Side-chain substitutions in a minibinder against a Corynebacterium sigma factor

The target was a sigma-70 family RNA polymerase sigma factor from Corynebacterium.

Target sequence: MFNRTSDSRAQFEATYHEDYPRVLAYLRRRSDCDQATELAAEVFLRAWTKWDSAGNPPLPWLYGIARNVLLEFYRGRGRDQDLHLKVAQRRNLVVVGMDDAVAAKIDIRAAMAGLAEADQEILRLHTWEDLNPKEIAQVLDISPENARVRLHRARHRLAEKIKEPVDG

Starting binder sequence: MIIIGQENDGTVLILVEDEEKGLTRKFFYNLETKEVFGSIIDDDFNVRAQDPNKLEIEELDEFFKSFGLPKKVRDVIIEELRELQ

All structures and binding outcomes described here were predicted from models of the complex, not measured.

1. The binder with F28W+E80I was predicted to be a far weaker hit than the starting design, which remained the reference. Binder F28 had rested against target W128, while binder E80 had touched target V94 and formed a salt bridge with K105. The candidate could not be placed reliably, so crowding by the larger ring and loss of the charge pair were both possible causes.

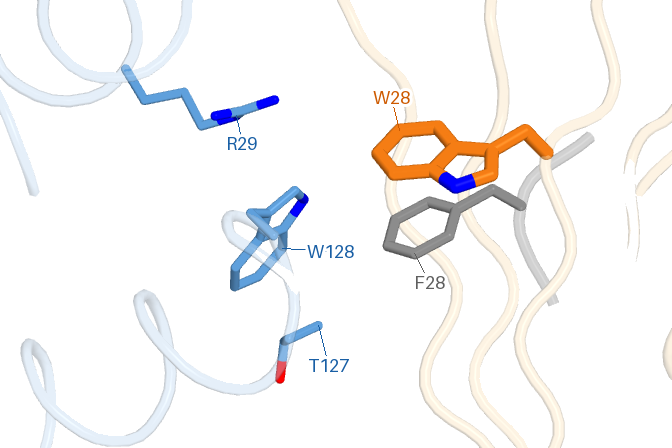
F28W beside target R29, T127 and W128, with the old side chain in gray, the new one in orange and target residues in blue. Only one of the repeated predictions is pictured each time, with dashes for its possible hydrogen bonds; the discussion ignores those that don't recur across predictions.

2. L15P+E83I was modeled next and appeared to impair binding severely. Binder L15, in the second strand, had grazed target T127, and E83, in the last helix, had paired with target K105. No dependable complex emerged. Proline may have disrupted the strand's backbone hydrogen bonding, and isoleucine could not have kept the salt bridge.

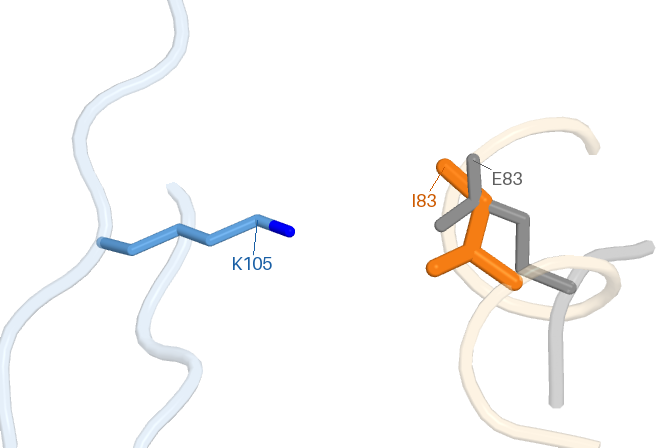
E83I beside target K105.

3. Introducing N8F+V76F increased the predicted affinity, and this candidate became the reference. Binder N8, in the first strand, had only brushed target R90, whereas F8 lay against R28, A88 and R90. Binder V76 had contacted target V96, but F76 found no lasting partner, and the binder's I2 contact with V96 and K72 salt bridge with D100 also disappeared. The ring at position 8, well suited to lying along arginine side chains, was the likelier source of the gain, although it was not tested alone.

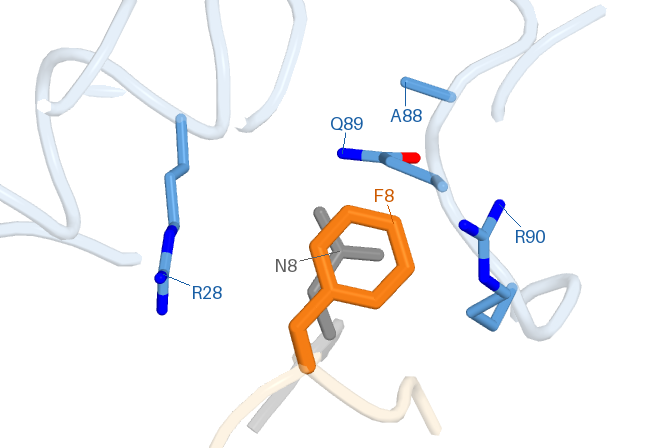
N8F among target R28, A88, Q89 and R90.

4. With E7D+F45S in place, predicted binding was far weaker than for the reference. Binder D7 kept the salt bridge to target R29 but lacked the hydrogen bond from E7 to W128. Binder F45, in the fifth strand, had sat among target H126, P133, R148, L151, H152 and R155. Serine reached only P133 and L151 and hydrogen-bonded to R155, while binder D43 lost its backbone hydrogen bond to H152. The small side chain probably left this pocket underfilled.

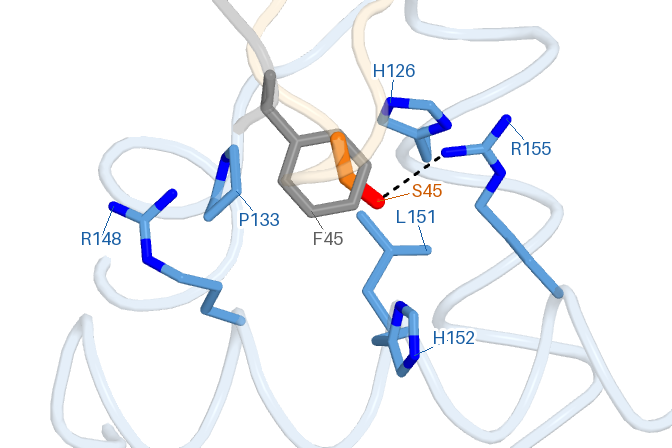
F45S among target H126, P133, R148, L151, H152 and R155.

5. The binder with I2L+F8W was a comparable hit in the predictions, and the reference was retained. Binder I2 had made only glancing contacts, whereas L2 leaned on target V96 and formed a backbone hydrogen bond with it. Binder W8 stayed against target R28 but exchanged A88 and R90 for A25. Either aromatic ring seemed acceptable here, unless the two substitutions offset each other.

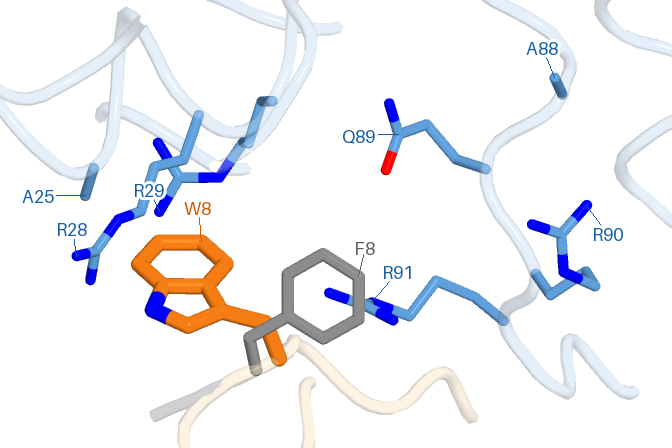
F8W with nearby target residues, including A25, R28, A88 and R90.

6. In the model, E19R+L84K appeared to impair binding greatly. Binder E19, in a loop, had formed a salt bridge with target K163, and L84, near the end of the chain, had lain against target R91. The complex was too uncertain to show new contacts, but both substitutions brought positive charge to sites that had faced basic target residues, making repulsion plausible.

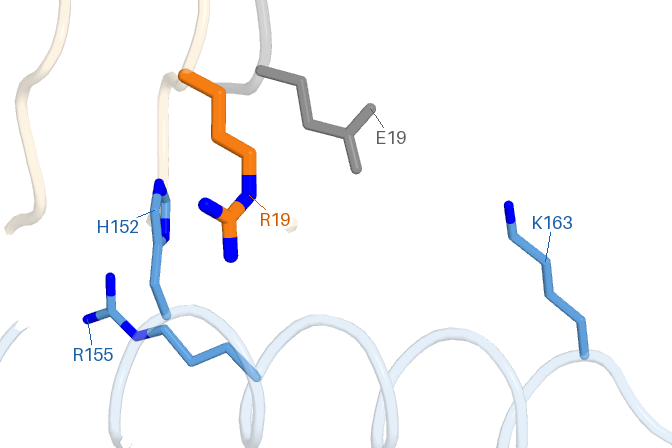
E19R near target H152, R155 and K163.

7. Introducing F45I+V73M sharply decreased the predicted affinity. Binder F45 had filled the pocket between target H126 and R155, whereas V73 had scarcely reached target M98. No credible binding arrangement was found. Isoleucine is hydrophobic but lacks a broad, flat face, which suggested that shape mattered in this pocket, though the methionine could also have contributed.

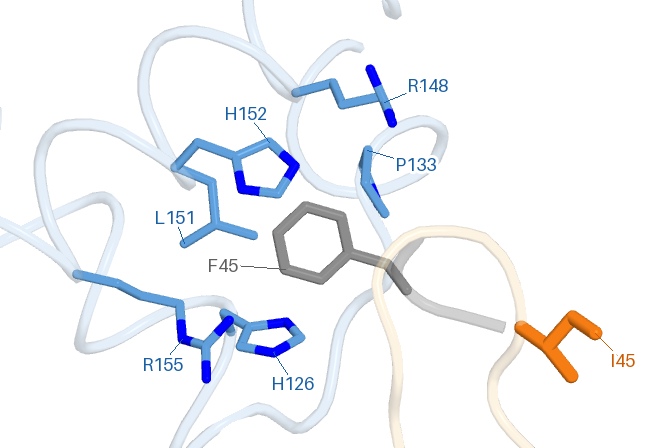
F45I laid onto the earlier design's pose, among target H126, P133, L151 and R155.

8. With V16A+K26I in place, binding was predicted to be much weaker. Binder V16 had no persistent target contact, but K26, in the third strand, had hydrogen-bonded to the backbone of target H126 and T127 and paired with D130. The candidate's position was unresolved. Isoleucine could supply none of those polar interactions, and alanine might also have loosened the binder's own fold.

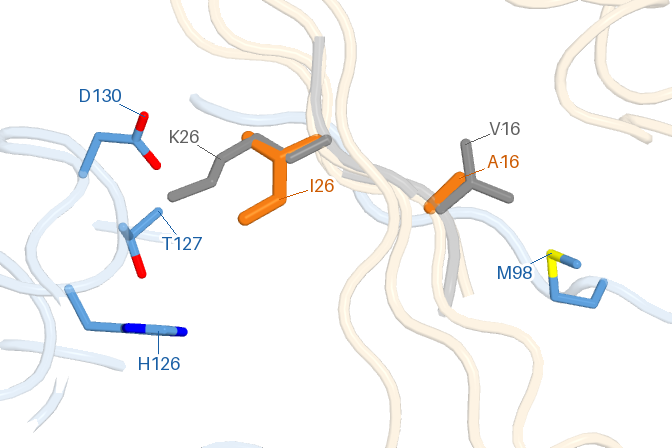
K26I and V16A laid onto the earlier design's pose, with target M98, H126, T127 and D130.

9. The binder with D43E+K72E was predicted to be about as good a hit as the reference and was not carried forward. Binder E43 preserved the hydrogen bond to target H152, as expected for a bond made through the backbone. Binder K72 had only skimmed target D100 and A101, and E72 similarly skimmed M98. The charge reversal was probably tolerated because the salt bridge there had already gone.

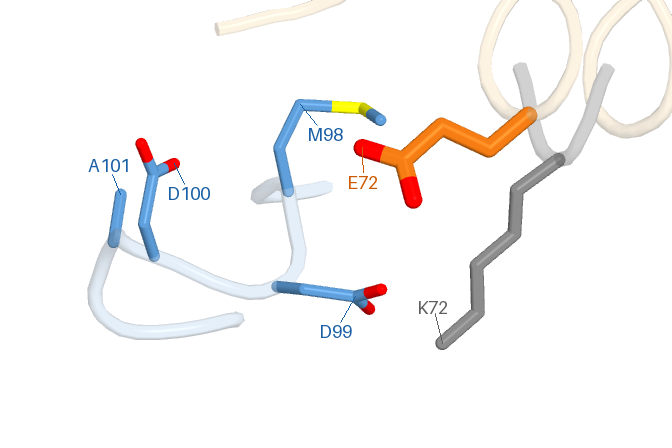
K72E near target M98, D99, D100 and A101.

10. F8L+F45M, once modeled, appeared to impair binding markedly, and no trustworthy complex was obtained. The substitutions removed both the binder ring lying on target R28, A88 and R90 and the one in the H126 pocket. Aliphatic side chains may have been poor replacements against these arginine-rich surfaces, but the loss could not be assigned to either site.

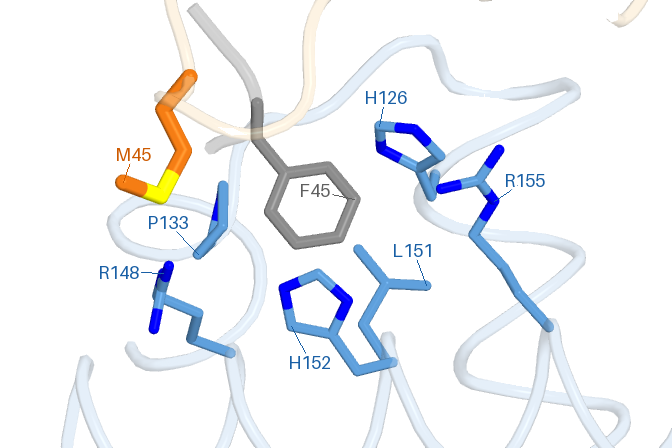
F45M laid onto the earlier design's pose, among target H126, P133, L151 and R155.

11. Introducing I3Q+E7L greatly decreased the computed affinity. Binder Q3 settled against target V94, which I3 had hardly touched. Binder L7 contacted target R29, Q89 and W128 but could form neither the salt bridge to R29 nor the hydrogen bond to W128. Binder D9 took over the pairing with R29, while L13 lost contact with W128. The weakened hold on that tryptophan offered one explanation.

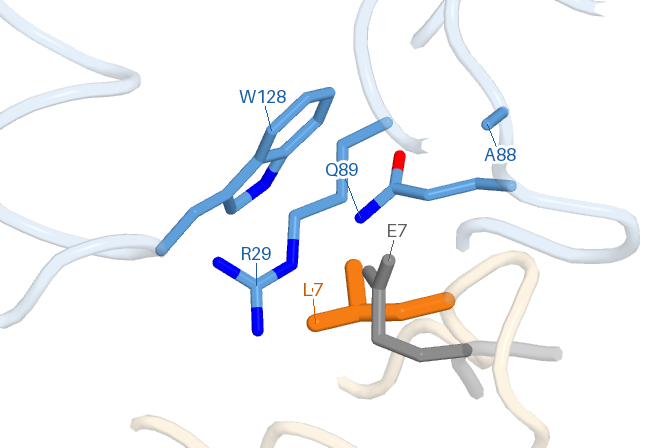
E7L among target R29, A88, Q89 and W128.

12. With E19K+F45Y in place, predicted binding was weaker than for the reference. Binder K19 put a positive charge close to target K163, where E19 had made a salt bridge. Binder Y45 kept most of the phenylalanine's contacts, gave up target H152 and added a hydrogen bond to R155. As with arginine at position 19, charge repulsion was a reasonable suspect.

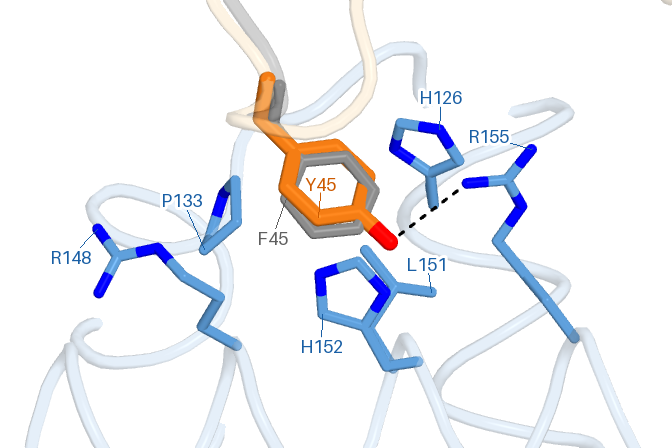
F45Y among target H126, P133, R148, L151, H152 and R155.

13. The binder with I3K+F45Y was predicted to be a much weaker hit. Binder Y45 again occupied the pocket and hydrogen-bonded to target R155. Binder K3 lay against target V95, whereas I3 had lightly touched L93 and V94. Elsewhere, binder M1 lost target I162, E7 its hydrogen bond to W128, and F8 its contact with A88. Lysine, like glutamine before it, may have suited this hydrophobic stretch of target strand poorly.

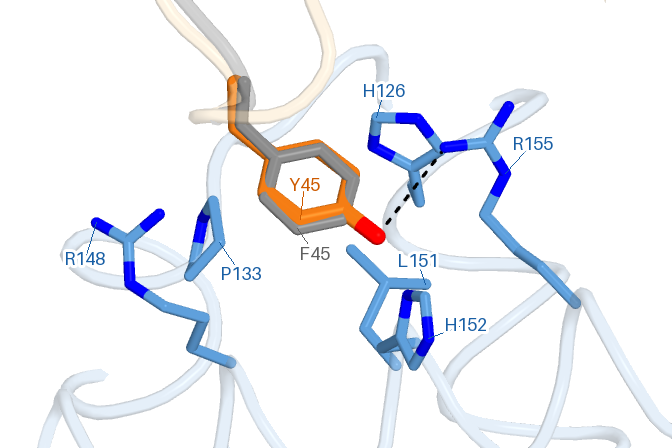
F45Y with target H126, P133, R148, L151, H152 and R155 around it.

14. G5I+F45Y appeared in the model to enhance binding greatly, and this candidate became the reference. Binder Y45 sat much as in the previous candidate. Binder I5 only brushed target N92 and L93, little more than glycine had, but its neighbors rearranged: I4 and Q6 gained contact with target I108, and Q6 hydrogen-bonded to W128. Binder E7 lost its bonds to target R29 and W128, and M1 left I162. Since tyrosine had also appeared in two poorer candidates, the gain plausibly involved isoleucine stiffening and repositioning the first strand, although neither substitution was isolated.

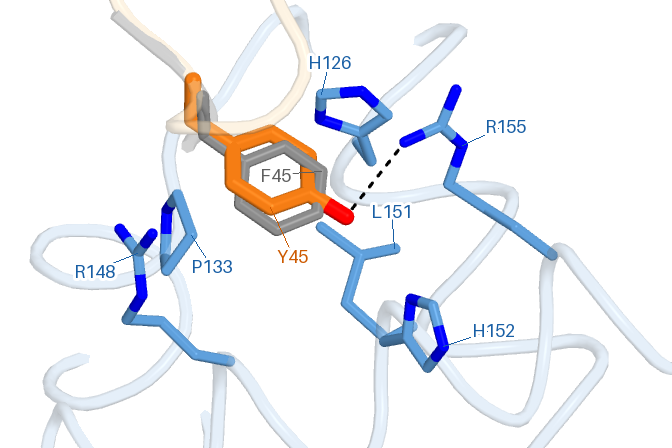
F45Y in the site formed by target H126, P133, R148, L151, H152 and R155.

15. Introducing Q6R+Y45G decreased the predicted affinity by a wide margin and left no well-defined complex. Binder Q6 had touched target I108 and hydrogen-bonded to W128, a fit that the longer, charged arginine might not have reproduced. Glycine removed the binder's entire side chain from the H126 pocket, together with its hydrogen bond to target R155.

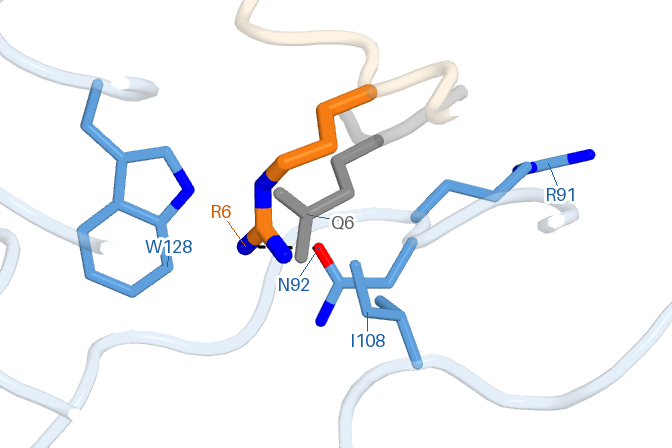
Q6R near target R91, N92, I108 and W128.

16. With L13N+K26Y in place, modeled binding was far weaker, and the binder could not be positioned with any certainty. Binder L13 had covered target T127 and W128, a surface probably less suited to polar asparagine. Tyrosine at binder position 26 lacked the charged amine that had engaged target D130 and the backbone of H126 and T127, echoing the earlier isoleucine substitution.

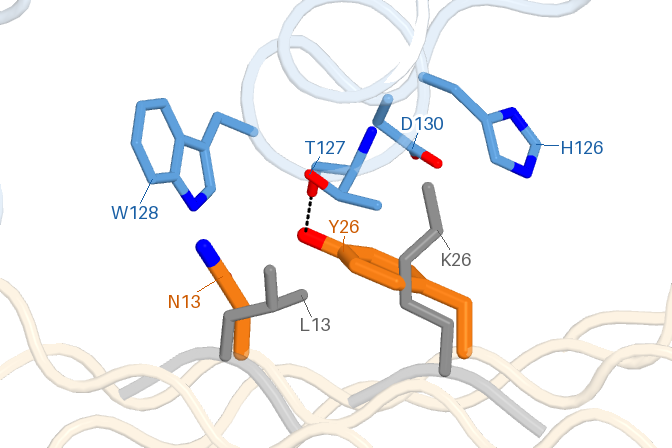
K26Y and L13N beside target H126, T127, W128 and D130.

17. The binder with I2F+E17Y was predicted to be a comparable hit, leaving the reference unchanged. Binder I2 had by then come to lie on target A159 and K163, and F2 contacted V96, A159 and I162. Binder Y17 merely grazed target R155, with which E17 had formed a salt bridge. Either that bridge was dispensable or the new hydrophobic contacts compensated for it.

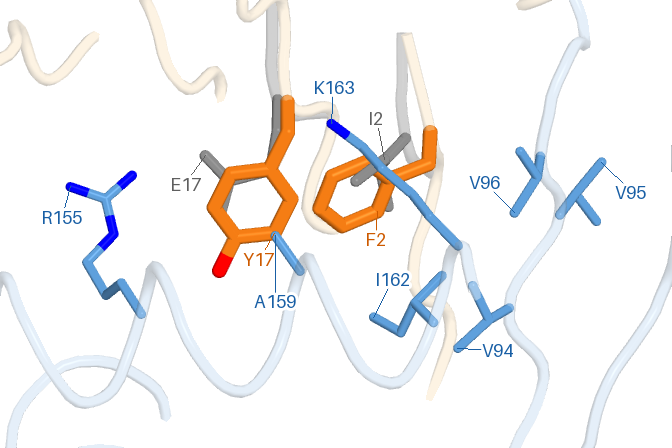
I2F and E17Y with nearby target residues, including V96, R155, A159, I162 and K163.

The best design overall was candidate 14, which carried G5I+N8F+F45Y+V76F. It was predicted to bind far better than the starting design, with a confidently modeled interface.

Final binder sequence: MIIIIQEFDGTVLILVEDEEKGLTRKFFYNLETKEVFGSIIDDDYNVRAQDPNKLEIEELDEFFKSFGLPKKVRDFIIEELRELQ

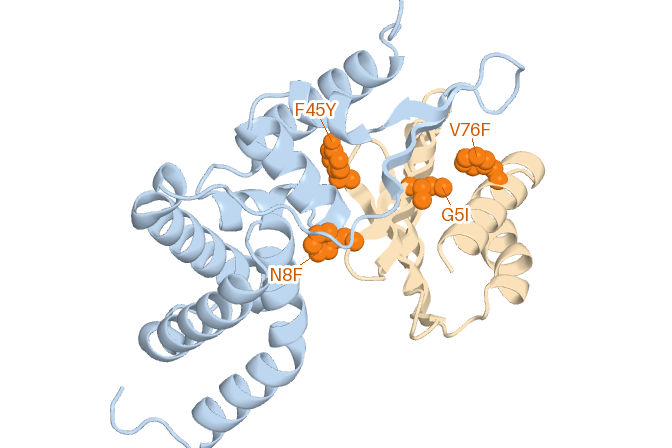
The whole final complex, with the target in pale blue, the binder in pale orange and side chains that differ from the start as orange spheres.

Because substitutions always came in pairs, the preferences at individual positions remained inferences. The predictions favored an aromatic ring at binder position 45, filling the pocket of target H126, P133, R148, L151 and R155, where tyrosine also offered a hydrogen bond. They favored another ring at position 8, which finally lay against target R28, R29, Q89 and W128. Around target W128, the preferred binder had hydrophobic L13 and F28 and a hydrogen-bonding Q6, with K26 engaging target D130 and the adjacent backbone. Its first strand was hydrophobic at positions 2 to 5, with I4 against target I108 and I162, and its acidic E19 and E80 faced target K163 and K105.

Binder positions 2, 17, 43 and 72 appeared more tolerant. The predictions argued against small or aliphatic side chains at 45, loss of the lysine at 26, positive charge at 19, polar residues at 3 or 13, and proline within the second strand.